User: The target is a LuxR-family regulatory protein from Paenibacillus, possibly a single domain: MSLDLQIIRINLYPVFKELKAKYGLTKRETQVIEALTIYGENNHNLGSRLKVSENTIKNHMSRILVKTKLSSARELQALILRSLMSFE

The starting design is an antibody Fv: VH: QVQLQQPGAELVRPGASVKLSCKASGYTSRFESFNWFKQRPDQGLEWIGRILSLTGEVHYNQKFKDKAILTVDRSSSTAYMQLSSLTSEDSAVYYCTREGPSGDLSHAFVYWGQGTSVTVSS VL: DVVMTQTPLSLPVSLGDQASISCRSSQTLDEKLGLNFLHWYLQKPGQSPKLLIYKVSNRASGVPDRFSGSGSGTDFTLKISRVEAEDLGVYFCSQYLNGQDTFGGGTKLEIK

Predicted starting complex, target first:
């Protein structure tokens, strides 16, 4: 079992499903947010993890921020964190 | 459907402050934001700012950064806008709005309050 | 800041006429991201604005097909194929770019 599953005891799938539906995110955009939330890596390292270029991550992040009307990845991470505190 | 309830009018003195309310009812997303607009006669709509209900984070139009303070009370689903140091230039109708519920509509202003008419008079 | 310029400011028409309203942005709205949040609203006298067209050309629910939107880049158009009395009011375009929402100054559609 991966270390990430042992550290994270909260089911994150409902949060990402809700974000995807609310903002019309693509499957790949959702995977970027998931990886950012779990690993907190810069775009270069996220690209390595998701097996795409750093520029591909930057483009996905730009589209995510425009769709959600957020100004930064930090705001997105804060939104996700707060959703876990208010989930059900 | 989402409904946004605003008081109809506020009469205030120059130099004072006023706090406008916007109560949401009906289906809402946890990821909702409230947006505020100013509309004066013979002028279009000006976006004042947006507050994310879940985080309290605010994005302001730079023009209003020193005029307006946006807050939200999640427990009552009510957003507030405080306008300070009122002058005759602040007399306007103020709308609260919400974006559409999902997907392609999540960035369009679908739900509008009835507006609050603020009159600043001596 | 993106400036939205609408023309004409006032558009007098007869019922049944075609009407055309222009909206021009100071920056290109459909850049490399493939996302264009150009929307149109109608505000009837004494009412709040109501969404008509979203993302350039998509009609909102309940909007008659006599309304159509088009355009790209910096130039956008709202057309009404046959104006009816219920269509009178002020039309606004809007956009979202670089963290800011901006509206055009409005076009008043009125009877000659």
């Amino acid at each position: 079992m991966s270390l990430d599953l042992q550290i994270i005891r909260i089911n994150l799938y409902p949060v990402f499903k809700e974000l995807k539906a609310k903002y019309g995110l693509t499957k790949r955009e959702t995977q970027v947010i998931e990886a950012l939330t779990i690993y907190g890596e810069n775009n270069h390292n996220l690209g390595s993890r998701l097996k795409v270029s750093e520029n591909t991550i930057k483009n996905h992040m730009s589209r995510i921020l425009v769709k959600t009307k957020l100004s930064s990845a930090r705001e997105l991470q804060a939104l996700i964190l707060r959703s876990l505190m208010s989930f059900e | 459907q989402v409904q946004l309830q605003q008081p109809g009018a506020e009469l205030v003195r120059p130099g004072a402050s006023v706090k406008l309310s916007c109560k949401a009812s009906g289906y809402t997303s946890r990821f909702e934001s409230f947006n505020w607009f100013k509309q004066r006669p013979d002028q279009g709509l000006e976006w004042i700012g947006r507050i994310l209900s879940l985080t309290g984070e605010v994005h302001y139009n730079q023009k209003f950064k020193d005029k307006a303070i946006l807050t939200v009370d999640r427990s009552s689903s009510t957003a507030y806008m405080q306008l300070s140091s009122l002058t005759s230039e602040d007399s306007a109708v103020y709308y609260c709005t919400r974006e559409g519920p999902s997907g392609d509509l999540s960035h369009a202003f679908v739900y509008w309050g009835q507006g609050t008419s603020v009159t600043v008079s001596s | 800041d993106v400036v939205m310029t609408q023309t004409p400011l006032s558009l007098p028409v007869s019922l049944g006429d075609q009407a055309s309203i222009s909206c021009r942005s100071s920056q290109t709205l459909d850049e490399k991201l493939g996302l264009n949040f150009l929307h149109w609203y109608l505000q009837k006298p004494g009412q709040s604005p109501k969404l008509l067209i979203y993302k350039v050309s998509n009609r909102a629910s309940g909007v008659p097909d006599r309304f159509s939107g088009s355009g790209s880049g910096t130039d956008f158009t709202l057309k009404i194929s046959r104006v009816e009395a219920e269509d009178l009011g002020v039309y606004f375009c809007s956009q979202y770019l670089n963290g800011q929402d901006t509206f055009g100054g409005g076009t008043k559609l009125e009877i000659k």

How does it sit?

Advisor: It lies across a largely helical surface. Structures and outcomes here are computed, not measured. Numbering is sequential along each chain; HC and LC mark the binder's heavy and light chains, and unmarked residues are the target's.

HC F31 rests among E18, L19, Y23, L79 and S83, while CDR-H2 covers L70, E75, L79 and R82. CDR-H3 hydrogen-bonds to A21 and K22, and the light chain covers R63, V66 and K67. HC E99 and LC D101 form salt bridges with K69. This design is the initial baseline.

User: What happens with HC L52I and HC T55Y?

Advisor: They are predicted to impair binding severely, leaving no reliable pose. In the baseline, HC L52 touches L70, and HC T55 lies against L79 and R82. Altered branching or a bulky ring may fit poorly there.

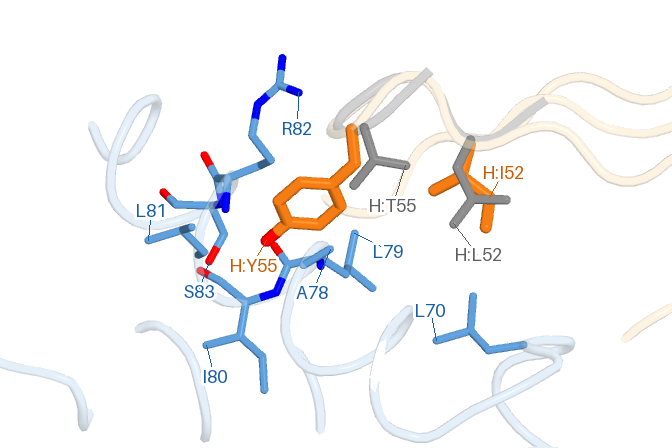
HC L52I and T55Y overlaid on the earlier pose near L70, L79 and R82, with old side chains gray, new ones orange and target residues blue. Each close-up shows one of several predicted models, with close polar atoms joined by dashes; the text follows the consensus of the predictions, so the two can differ.

User: And HC F31M with HC G100V?

Advisor: This candidate is computed to be highly unfavorable, and its placement is uncertain. Methionine removes the ring nestled by L19, Y23 and L79, while valine may strain the backbone that hydrogen-bonds to K22.

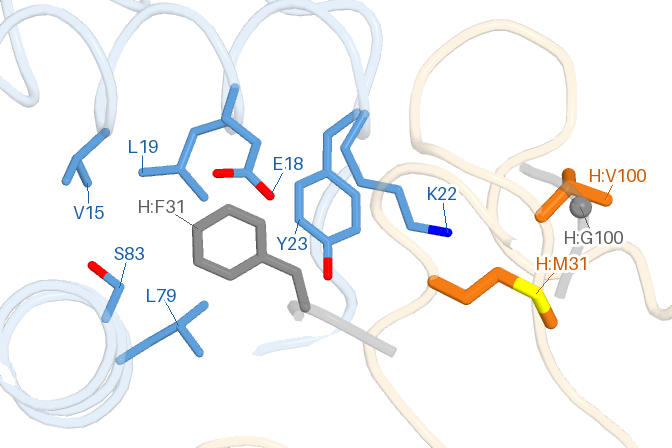
HC F31M and G100V overlaid on the earlier pose near L19, K22, Y23 and L79.

User: What about HC S106P and LC D101Y?

Advisor: They are predicted to diminish binding sharply, with no dependable model of the complex. Proline constrains the loop where HC S106 meets Y23, and tyrosine lacks the charge LC D101 offers K69. Either could matter.

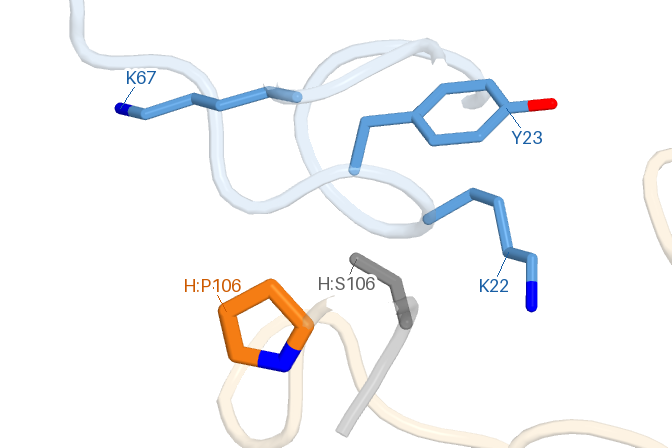
HC S106P with K22, Y23 and K67.

User: How do HC S106A and LC F37H fare?

Advisor: The pair is computed to be very unfavorable, and no clear pose emerges. Alanine drops a hydroxyl near Y23, and histidine is more polar than the phenylalanine against V66, perhaps a poor match for that hydrophobic neighbor.

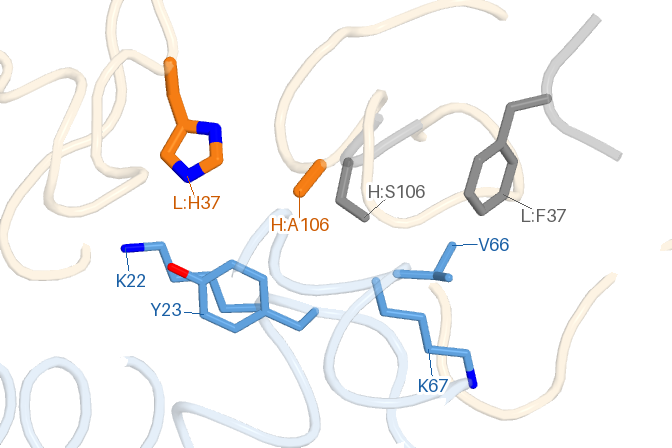
HC S106A and LC F37H with K22, Y23, V66 and K67.

User: And HC L54F with HC T55N?

Advisor: This candidate is predicted to impair binding greatly and cannot be placed reliably. Both original residues lie against L79 and R82, a patch that may prefer compact, partly nonpolar side chains to a ring and an amide.

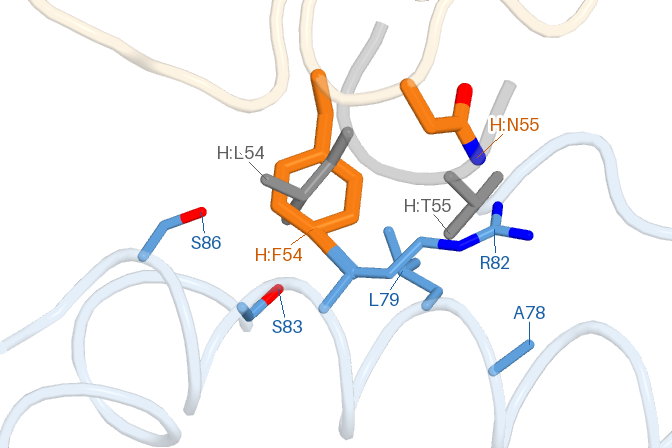
HC L54F and T55N with L79, R82 and S83.

User: What do HC L54H and LC L33F do?

Advisor: They are predicted to diminish binding steeply, leaving the pose unresolved. Rings replace two leucines, one against L79, R82 and S83, the other against S62 and R63. Misfit could also disturb their backbone hydrogen bonds to R82 and R63.

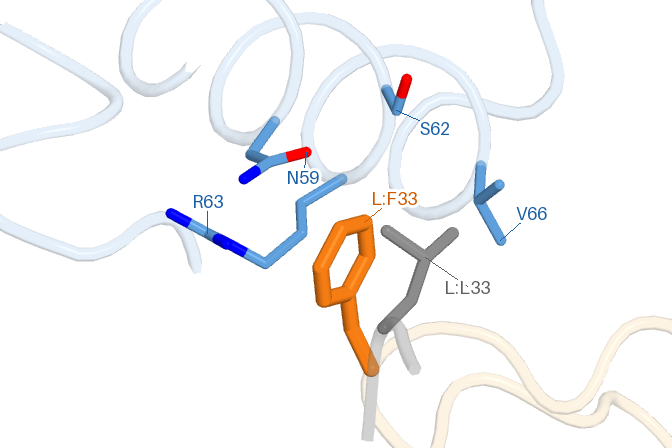
LC L33F with S62, R63 and V66.

User: How about HC T55I and HC G103R?

Advisor: The combination is computed to be unfavorable, and the antibody sits differently. HC G103's backbone bonds to A21 and K22 give way to an arginine against T68 and K69, near the like-charged R82. HC I55 now meets R63 instead of L79 and R82. The original arrangement may depend on glycine's small size or flexibility.

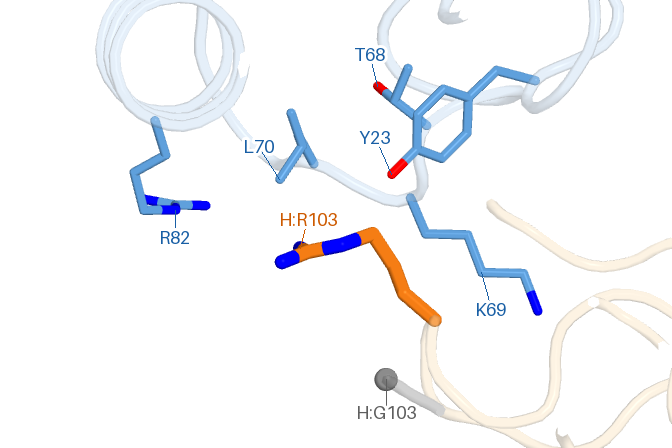
HC G103R near T68, K69 and R82, with the old binder overlaid on the new pose.

User: What about HC S102T and HC H107N?

Advisor: They are predicted to improve binding, and this candidate becomes the baseline. The serine only grazed A21 and K22, whereas threonine settles against A21, plausibly through its added methyl. HC N107 turns a glancing contact with K69 into packing and a backbone hydrogen bond. Their separate shares are unknown.

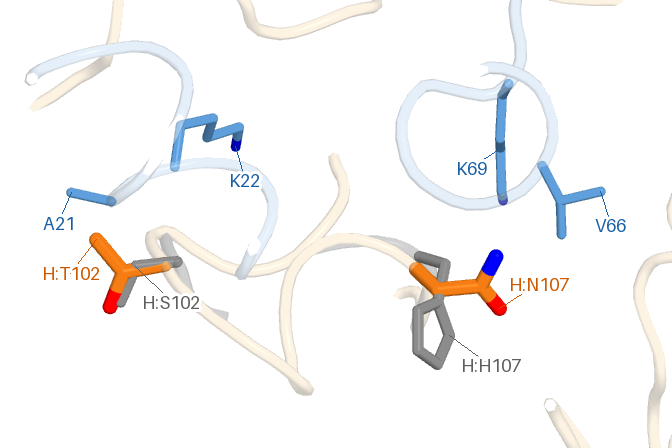
HC S102T and H107N with A21, K22, V66 and K69.

User: And HC S106R with LC Y96I?

Advisor: These substitutions are computed to be strongly unfavorable, with no trustworthy pose. In this baseline, HC S106 hydrogen-bonds to the K22 backbone, where a long cation may be unwelcome. Isoleucine also removes the ring lying against V66 and K69.

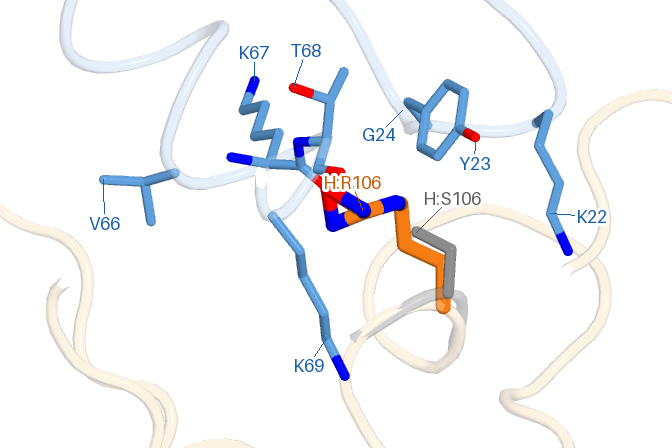
HC S106R with K22, Y23, K67 and K69.

User: What do HC G100K and LC D101S do?

Advisor: They are predicted to impair binding heavily, and the docking becomes uncertain. One adds positive charge where the backbone bonds to K22; the other removes K69's acidic partner. Both plausibly clash with a lysine-rich surface.

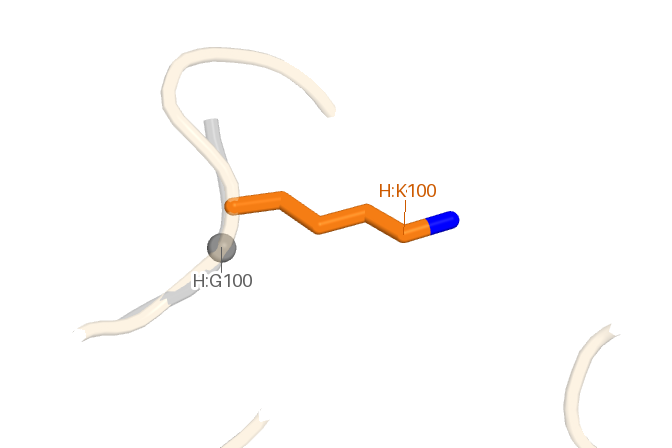
HC G100K, with no target residue close enough to be drawn.

User: How do HC R30K and HC H59E fare?

Advisor: Together they are predicted to diminish binding greatly. Lysine keeps the E18 salt bridge and still hydrogen-bonds to S83. Glutamate loses histidine's packing on L70 and hydrogen bond to E75, and only brushes S71. That makes HC H59E the likelier cause, perhaps aided by repulsion from E75.

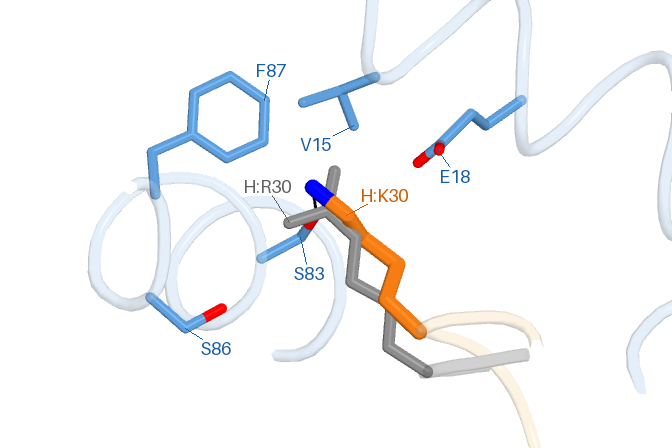
HC R30K with E18, S83 and F87.

User: What about HC L52K and HC P101E?

Advisor: This candidate is predicted to boost binding and takes over as the baseline. Where leucine touched L79, HC K52 lies along L70 and hydrogen-bonds to Y23 and the T68 backbone. Its long chain and donor tip seem well suited, while HC E101, like the proline, only skims K22. Elsewhere, HC S29 gains contact with K22, and LC F37 with K67.

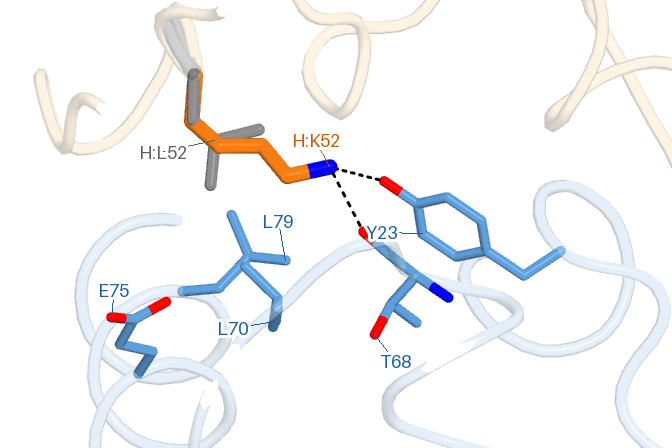
HC L52K with Y23, T68, L70 and L79.

User: And HC S33E with HC E57L?

Advisor: The pair is computed to be favorable, so both are carried into the baseline. Leucine keeps the packing against E75 without setting acid beside acid, which probably helps. HC E33 just reaches K69, where serine had no steady contact. Other contacts shift too: HC R30 gains F87, while salt bridges from HC E32 to K22 and HC E99 to K69 disappear.

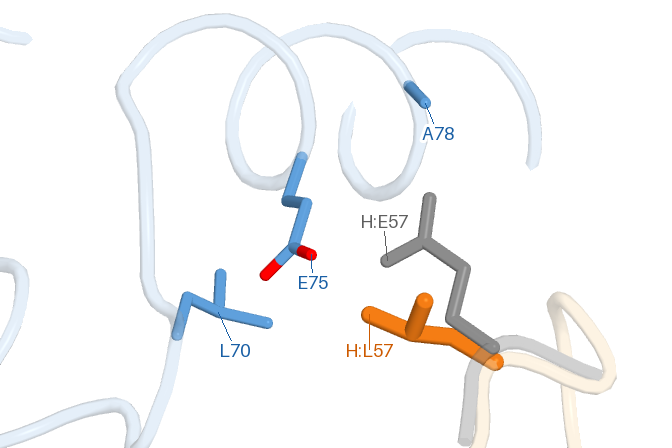
HC E57L with L70, E75 and A78.

User: How about HC K52N and LC Y96D?

Advisor: They are predicted to impair binding drastically, with no convincing pose. Asparagine may be too short to reach Y23 and T68 as lysine does, and aspartate cannot reproduce tyrosine's packing against V66 and K69.

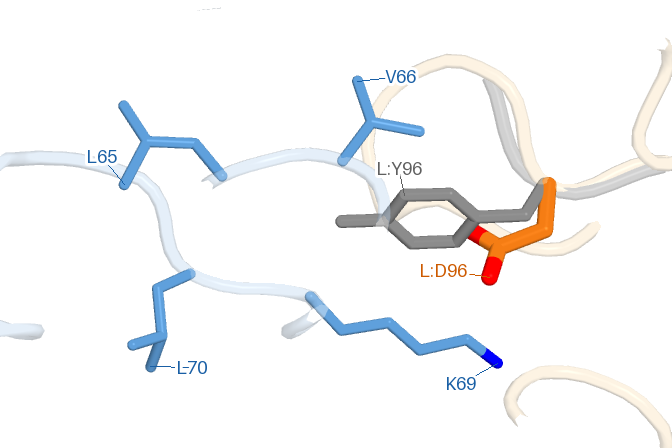
LC Y96D overlaid on the earlier pose near V66, K69 and L70.

User: What happens with HC R30A and HC T55I?

Advisor: Predicted binding is essentially unchanged, and the baseline stays. Alanine gives up the E18 salt bridge and S83 hydrogen bond, keeping only F87, while isoleucine still meets L79 and R82. Either the arginine's bonds matter little here, or isoleucine offsets their loss.

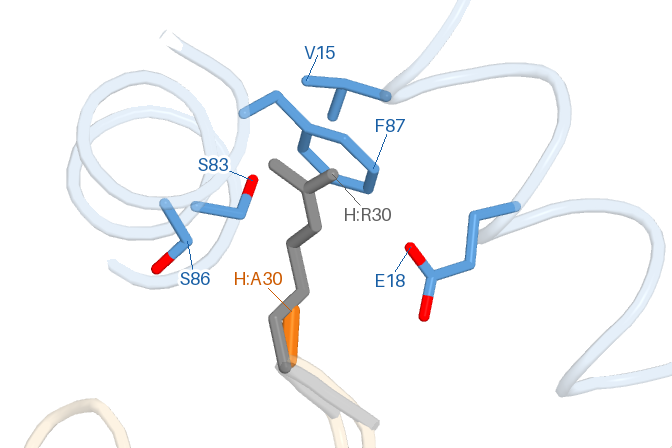
HC R30A with E18, S83 and F87.

User: And HC E101R with LC D30N?

Advisor: This candidate is computed to be about neutral and is not kept. Before and after, the HC position merely grazes K22 and the LC position V66, which may explain the tolerance to charge changes. LC F37 loses its K67 contact.

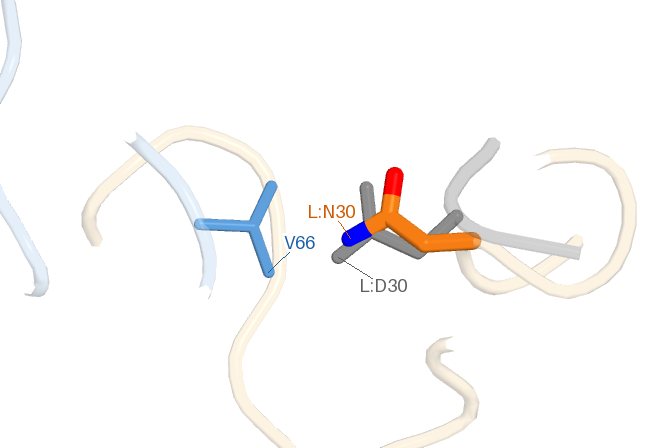
LC D30N with V66.

User: What do HC H59F and LC D101P do?

Advisor: They are predicted to diminish binding substantially. Phenylalanine still touches L70 but cannot make histidine's hydrogen bonds to E75 and the K69 backbone. Proline forfeits the K69 salt bridge. HC E33 picks up bonds to K69 and Y23, apparently without compensating.

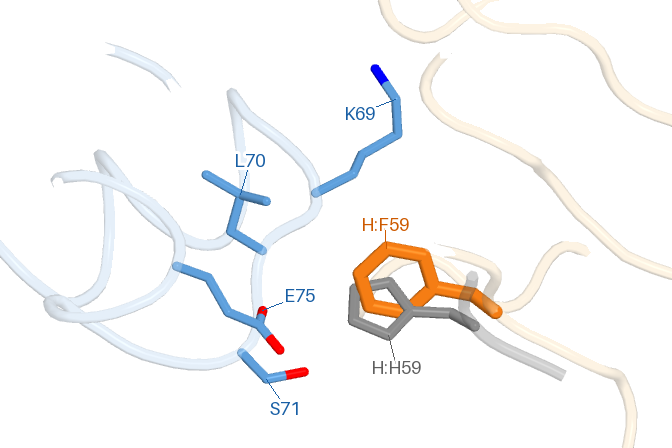
HC H59F with K69, L70 and E75.

User: Which design comes out best overall?

Advisor: The one carrying HC S33E, L52K, E57L, P101E, S102T and H107N, with the light chain unchanged. It is predicted to improve binding greatly over the start, with a confidently modelled interface: VH: QVQLQQPGAELVRPGASVKLSCKASGYTSRFEEFNWFKQRPDQGLEWIGRIKSLTGLVHYNQKFKDKAILTVDRSSSTAYMQLSSLTSEDSAVYYCTREGETGDLSNAFVYWGQGTSVTVSS VL: DVVMTQTPLSLPVSLGDQASISCRSSQTLDEKLGLNFLHWYLQKPGQSPKLLIYKVSNRASGVPDRFSGSGSGTDFTLKISRVEAEDLGVYFCSQYLNGQDTFGGGTKLEIK

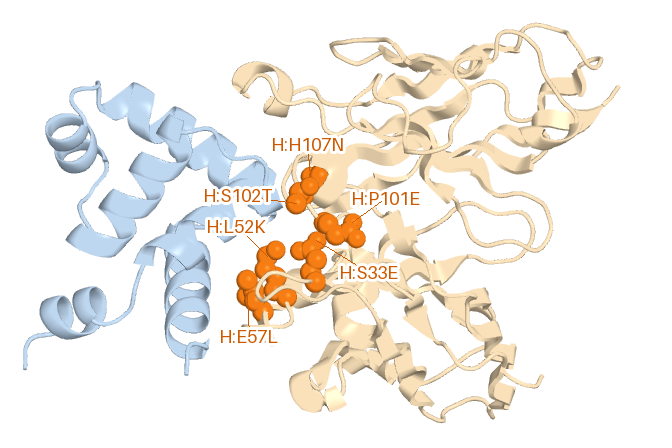
The final complex, target pale blue and binder pale orange, with side chains that differ from the start as orange spheres.

User: What does this target want from a binder?

Advisor: Every substitution came with a partner, so individual preferences are inferred. The predictions favor a ring at HC 31 by L19, Y23 and L79, leucines at HC 54 and LC 33, and aromatics at LC 37 and LC 96 against V66. Around K69 and L70, they favor a long hydrogen-bond donor at HC 52, histidine at HC 59, asparagine at HC 107 and an acid at LC 101. Beside E75, HC 57 seems better uncharged. Along A21 and K22, they favor small residues: glycines at HC 100 and HC 103, threonine at HC 102 and serine at HC 106.

HC 30, HC 101 and LC 30 appear more tolerant. The predictions argue against rings at HC 54 or HC 55, acids facing E75, long cations at HC 100, HC 103 or HC 106, and removing LC D101's charge.